Recognition of a bacterial helix-turn-helix regulator by a nanobody

The surface covered by this nanobody lay on a bacterial helix-turn-helix transcriptional regulator, where several helices presented a largely nonpolar patch bordered by polar and charged residues. No binding measurements enter this account; every structure and outcome is a computed prediction.

Target sequence: MAKLNAKLRAFGQAVRSERERQAISQEELADRAGLDRSYVGGVERGERNIGLLNIVKLSEALHVSPGVFFNMERSHG

Starting nanobody (VHH): QVQLQESGGGLVQPGGSLRLSCAASGSITSLNFVGWYRQAPGKQREPVAISLSEDITWYAEPVKGRFTISRDNAQNKVYLQMNSLKPEDTAVYYCWLFDFESFESSWGQGTQVTVSS

Predicted starting complex, target first:
């Protein structure tokens, strides 16, 4: 089973990967999501215990569903 | 491993409604995301609606205000109420569950929704 810290790191890596795929900075993502840049940086490094509402804010700021951060949307049938 | 089975698809006229159901073989808990995806002919599977908890949902822009996801954890069911249907909603609709314990997804087999005059 994954521990909470490992799950937060996996989620943070998924957020970072999607942001970098779109070629935007942490500052731009934070601005779009209405979050602090330092908070977004901490999320991407797995250092923040992010809540569900902030997961939705990040997904909407990146124009993706929340499922993208859990590796399920890029697996097309 | 949770198995998912969709039902409730069919043929409907533009402006009509359908309610999709998804039965899960195991428990749906507060530790599961559940949702609906769809795939139209020649297109990639796309997310439609995701329930992150009993109180927090996400909807794709084309369906906001028309579709409502709900879950009944006591009955191990997920629903998609689809109103004001348009031809562009024609697709195979798939039920989806993500389990935070195993960090794995489960998918249903799909149910066809066809919106045509």

Residues are numbered sequentially along each chain, without an antibody numbering scheme. In the starting model, binder F33 in CDR1 rested on target L52 and F70. The binder's CDR2 covered target L52, L53, V56, S65 and P66, its CDR3 reached target K7, A10, F70 and M72, and its framework Y37 formed a hydrogen bond with target E73. Each variant was built from the current lead, the best design up to that point, and its changes were kept only if it improved on that lead.

1. Applied to the starting design, E101->A + F103->K was predicted to disfavor binding. In CDR3, E101 had only grazed target K7, while F103 had lain against target K7 and A10. The variant could not be placed reliably. Putting a positive charge beside a target lysine, in place of an aromatic ring, may have been costly, but neither change was tested alone.

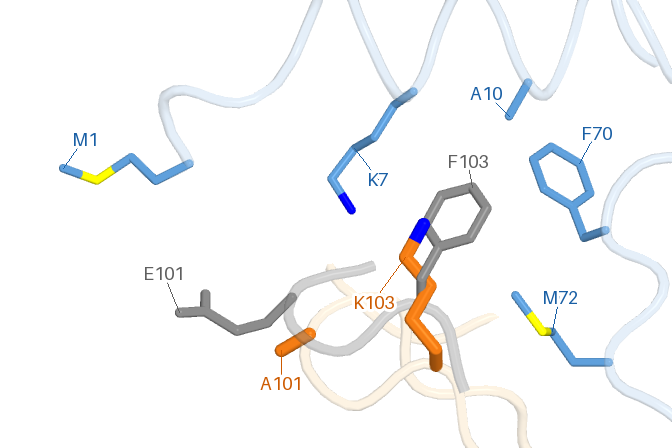
E101->A + F103->K near target K7, A10 and F70, with old side chains in gray, new ones in orange and target residues in blue. Dashes in these pictures mark polar contacts in a single prediction; the text goes by what most predictions agree on, which may be fewer bonds.

2. The binder bearing S53->K performed like the current lead in the predictions. The CDR2 serine had brushed target L52, and the lysine found no lasting partner. The binder shifted, bringing its Y37 onto target G67 and N71 while CDR2 lost contacts with target L52, L53 and V56. These gains and losses may have cancelled.

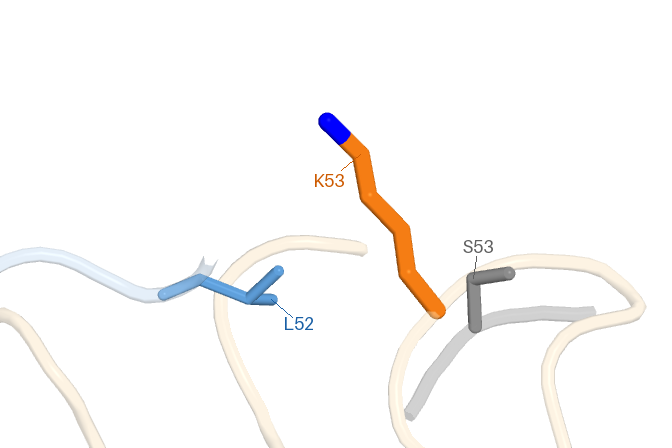
S53->K beside target L52, with the old binder laid onto the new pose.

3. Once F33->L was made, the binder was expected to grip the target about as tightly as the current lead did. Leucine kept the contact with target F70 but no longer reached target L52. New packing elsewhere, of binder I50 on target P66 and binder W96 on target N71, perhaps compensated for the smaller side chain.

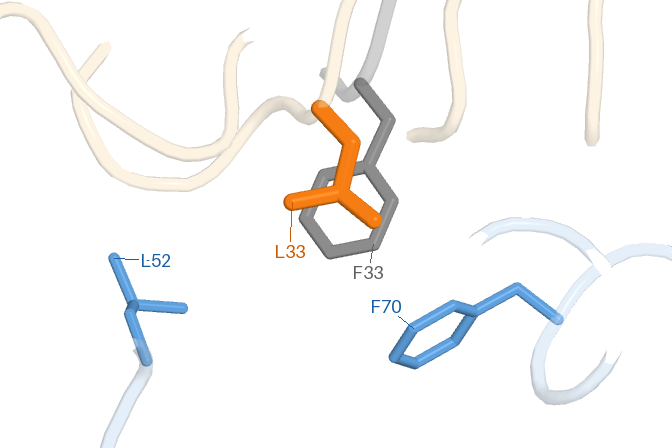
F33->L with target L52 and F70.

4. Introduced into the current lead, S105->F was computed to disfavor binding. This CDR3 serine had made only glancing contact with target M72. With phenylalanine there, the model gave no dependable arrangement of the complex, so no particular contact explained the loss.

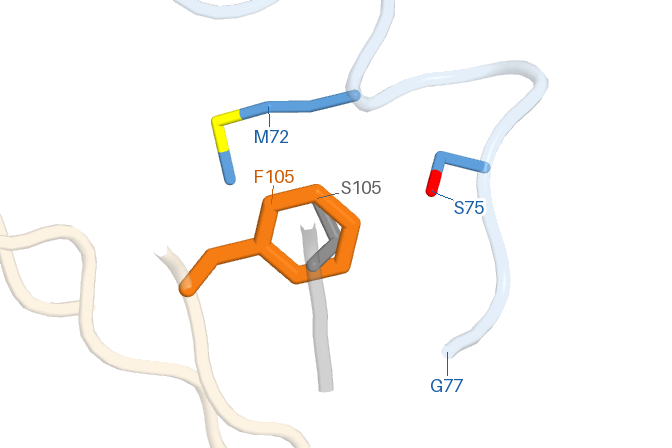
S105->F near target M72, S75 and G77.

5. The binder bearing S105->M was predicted to underperform the current lead. The light touch on target M72 again gave way to an uncertain placement. Since a flexible nonpolar chain and a rigid ring both did poorly, the position may have been better suited to a small polar residue.

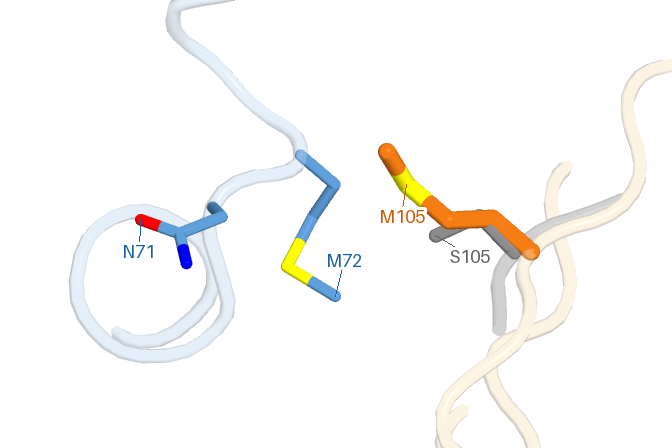
S105->M near target N71 and M72, with the variant laid onto the earlier design's pose.

6. With E54->A in place, the modelled grip was about as tight as that of the current lead. Neither residue at this CDR2 position held a steady contact with the target, suggesting that the charge mattered little. Binder Y37 gained a hydrogen bond to target N71 without evident benefit.

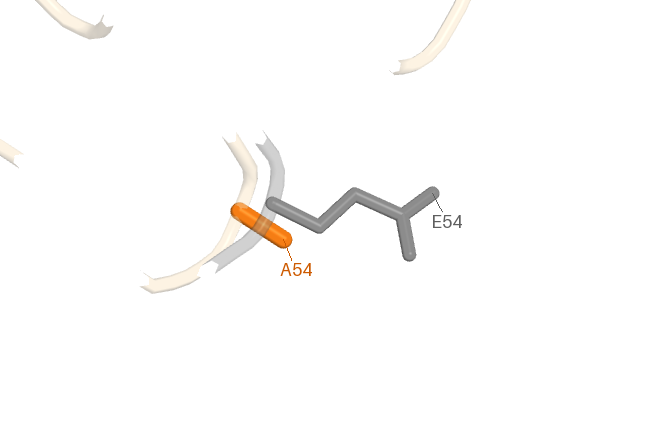
E54->A, with no target residue close enough to be drawn.

7. Applied to the current lead, L52->I was predicted to weaken binding. Binder L52 in CDR2 had nestled among target L52, V56 and P66, whereas the variant had no well-defined pose. Isoleucine matches leucine in size but branches nearer the backbone, so shape probably mattered here as well as nonpolar character.

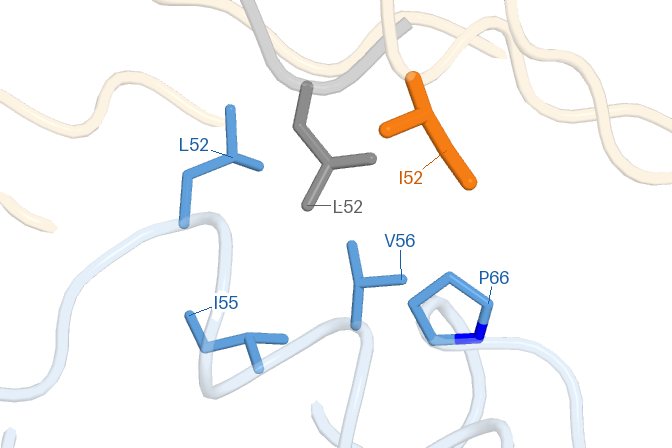
Binder L52->I among target L52, I55, V56 and P66.

8. The binder bearing L52->F underperformed the current lead in the calculations. The leucine's fit against target L52, V56 and P66 was again replaced by an unreliable placement. A broad, flat ring may have been hard to accommodate among these aliphatic side chains.

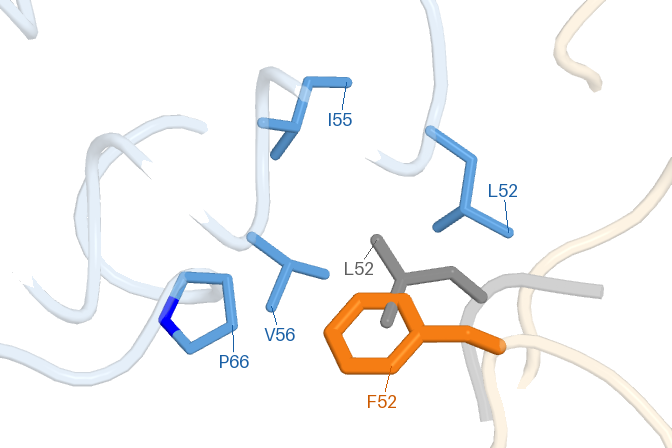
Binder L52->F among target L52, I55, V56 and P66.

9. Once W58->Y was made, the binder was expected to grip far more tightly than the current lead did. The CDR2 tryptophan had covered target S65 and P66; tyrosine stayed on the proline and added a hydrogen bond to target E60, a natural partner for its hydroxyl. The pose shifted, so that binder F33 reached target I55 and binder Y37 settled on target G67, hydrogen bonding to its backbone. Binder L52 left target V56, and binder I56 left target L52 and L53. The new bond and the reseating probably both contributed, and this variant became the current lead.

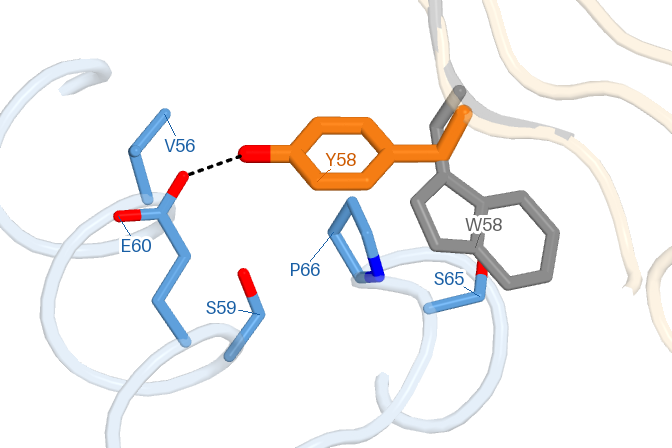
W58->Y with target E60, S65 and P66, the old binder laid onto the new pose.

10. Applied to this lead, F103->W was predicted to disfavor binding strongly. Binder F103 now occupied a mostly nonpolar pocket formed by target L4, K7, L8, F11 and I50, but tryptophan met only target K7 and F70. The binder moved, its F33 losing target I55 and its Y37 losing target G67. In this setting, the larger ring apparently failed to seat in the pocket.

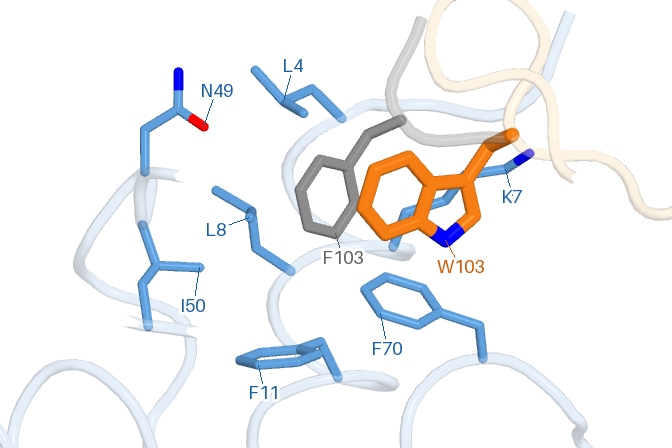
F103->W with target L4, K7, L8, F11, I50 and F70.

11. The binder bearing F33->Y fell far short of the current lead in predicted binding. Phenylalanine had spanned target L52, I55 and F70, of which tyrosine retained only L52. Hydrogen bonds formed elsewhere to target E73, while those from binder R45 to target N71 disappeared. A hydroxyl was probably unwelcome on so nonpolar a patch.

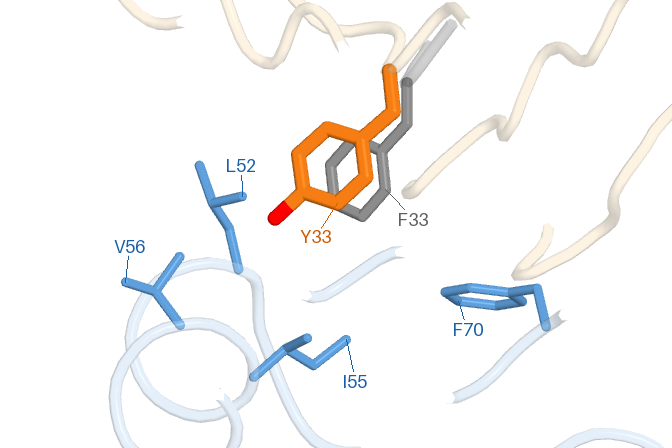
F33->Y with target L52, I55, V56 and F70.

12. After F98->Y, the modelled grip was far looser than that of the current lead. Either ring at this CDR3 position lay against target F70, but in the variant binder F103 lost target F11 and I50 and touched target N49 instead. The added hydroxyl may have acted indirectly, by disturbing how that pocket was filled.

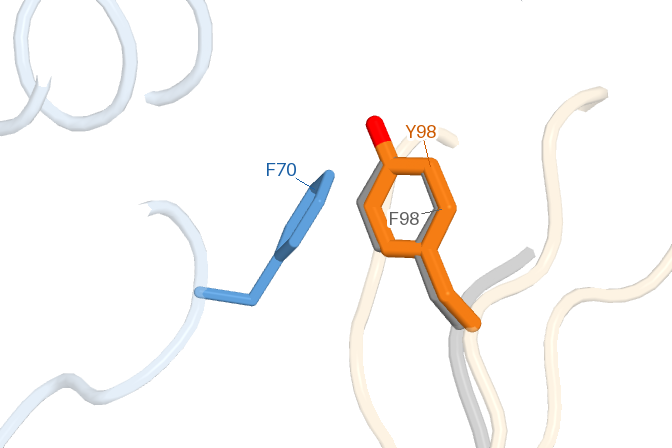
F98->Y beside target F70.

13. Introduced into the current lead, E104->Y was computed to disfavor binding heavily. The CDR3 glutamate had lain along target K7 and formed a salt bridge with it. Neutral tyrosine could not supply that pairing, and the variant had no trustworthy pose. The charge pair had plausibly helped to anchor the loop.

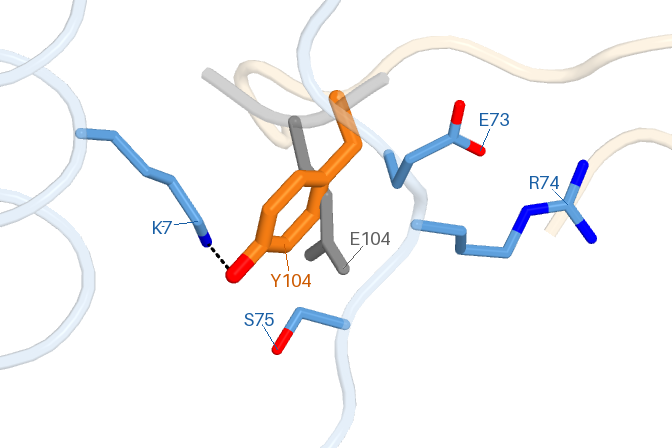
E104->Y near target K7, E73, R74 and S75.

14. The binder bearing F103->W + E104->T was predicted to underperform the current lead. Tryptophan touched target K7, A10, F11 and F70 but missed target L4, L8 and I50, and threonine offered no steady contact in place of the salt bridge. The pose shifted, parting binder F33 from target I55 and binder Y37 from target G67. Although either change could have contributed, the setback was smaller than with F103->W alone.

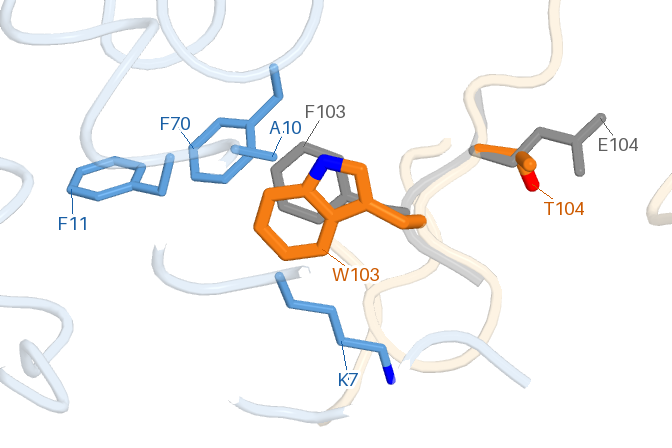
F103->W + E104->T with target K7, A10, F11 and F70, the old binder laid onto the new pose.

15. Once F98->L was made, the binder was expected to hold the target more tightly than the current lead did. Leucine preserved the contact with target F70, and binder F103 now reached that ring too. The smaller side chain may have left room for closer packing, consistent with the poor showing of the larger tyrosine. The change joined W58->Y in the current lead.

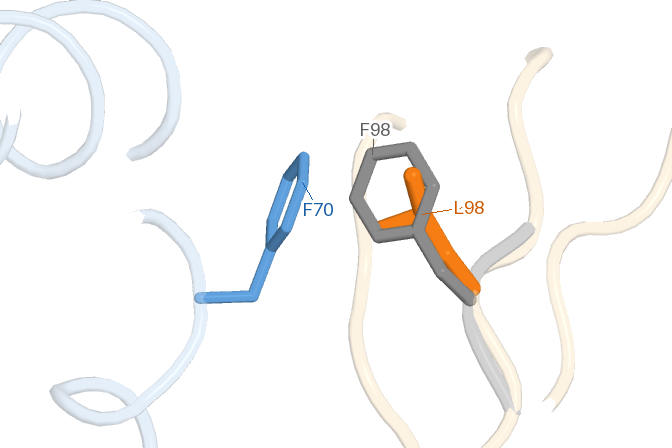
F98->L beside target F70.

16. Applied to this lead, F103->V was predicted to disfavor binding. Valine kept target L4 and K7 but gave up target L8, F11, I50 and F70. Although nonpolar, it was presumably too short to fill the pocket.

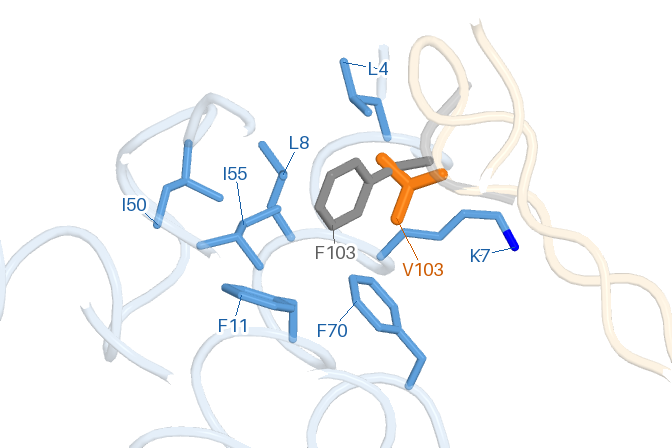
F103->V with target L4, K7, L8, F11, I50 and F70.

17. The binder bearing W96->T greatly underperformed the current lead in the predictions. The CDR3 tryptophan had leaned on target F70, whereas threonine made no persistent contact, and binder F33 also lost target I55. The large ring seemed both to cover the target's phenylalanine and to support nearby packing.

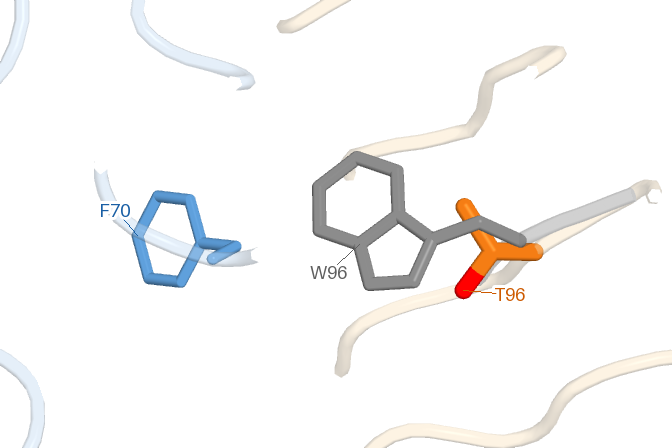
W96->T beside target F70.

18. With L52->V + F103->L in place, the computed grip was far looser than that of the current lead. Valine only skimmed target L52, V56 and P66, and binder I56 lost target V56. Leucine at binder position 103 held target L4, K7 and L8 but missed target F11, I50 and F70. Shorter side chains probably left both sites underfilled, though their shares of the loss could not be separated.

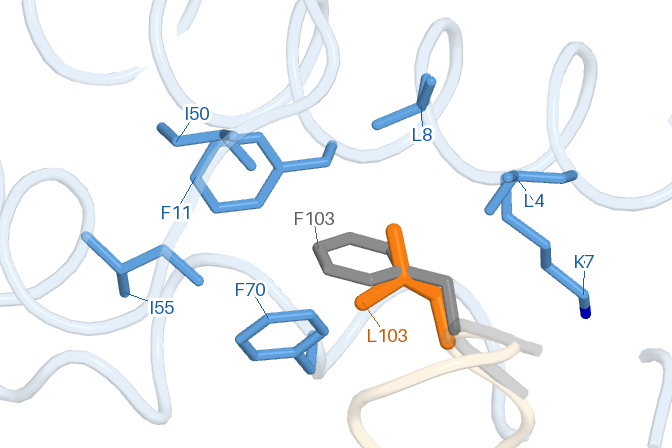
F103->L with target L4, K7, L8, F11, I50 and F70.

19. Applied to the current lead, Y58->H + F103->W was predicted to favor binding. Histidine gave up the hydrogen bond to target E60 and lay over target S65 and P66, while binder I56 regained target L52. This time tryptophan kept all of phenylalanine's partners: target L4, K7, L8, F11, I50 and F70. The earlier F98->L may have made room for it, but that was not tested separately, and neither new change could be credited alone. Both were kept.

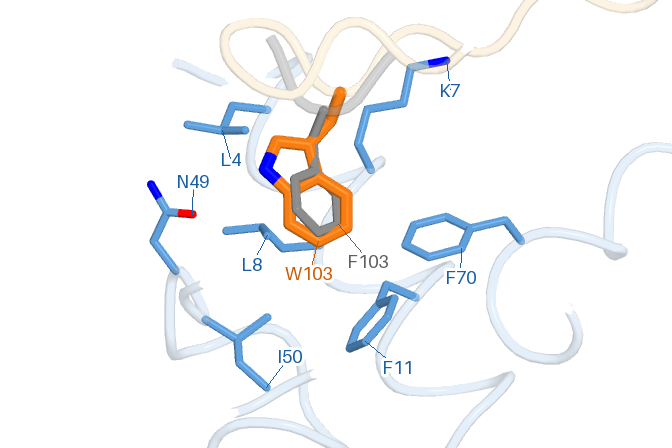
F103->W with target L4, K7, L8, F11, I50 and F70.

The best design overall carried W58->H + F98->L + F103->W relative to the starting nanobody. It was predicted to bind far better than that design, with a confidently modelled interface.

Final sequence: QVQLQESGGGLVQPGGSLRLSCAASGSITSLNFVGWYRQAPGKQREPVAISLSEDITHYAEPVKGRFTISRDNAQNKVYLQMNSLKPEDTAVYYCWLLDFESWESSWGQGTQVTVSS

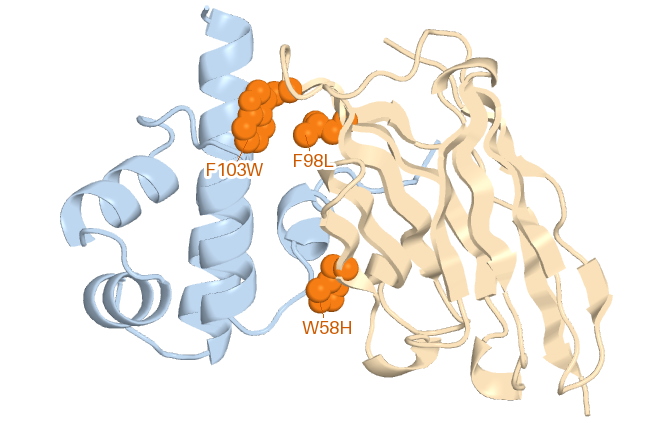
The whole final complex, with the target in pale blue, the binder in pale orange and the side chains that differ from the start as orange spheres.

Against this target, the predictions favored closely fitted nonpolar side chains supported by polar contacts. Binder position 103 needed a large aromatic ring for the pocket around target L8, F11 and I50, with tryptophan succeeding only alongside binder L98 and H58. Target F70 was best covered by binder F33, W96 and L98, and target L52 and P66 by leucine at binder position 52. Binder position 58 did best with a ring smaller than tryptophan. Polar support came from binder E104 pairing with target K7, and from the binder's framework Y37 and R45 hydrogen bonding to target G67 and N71, respectively.

The predictions argued against adding a hydroxyl to the rings at binder positions 33 and 98, shrinking 96 or 103, reshaping the leucine at 52, trading the glutamate at 104 for tyrosine, or placing a bulky nonpolar residue at 105.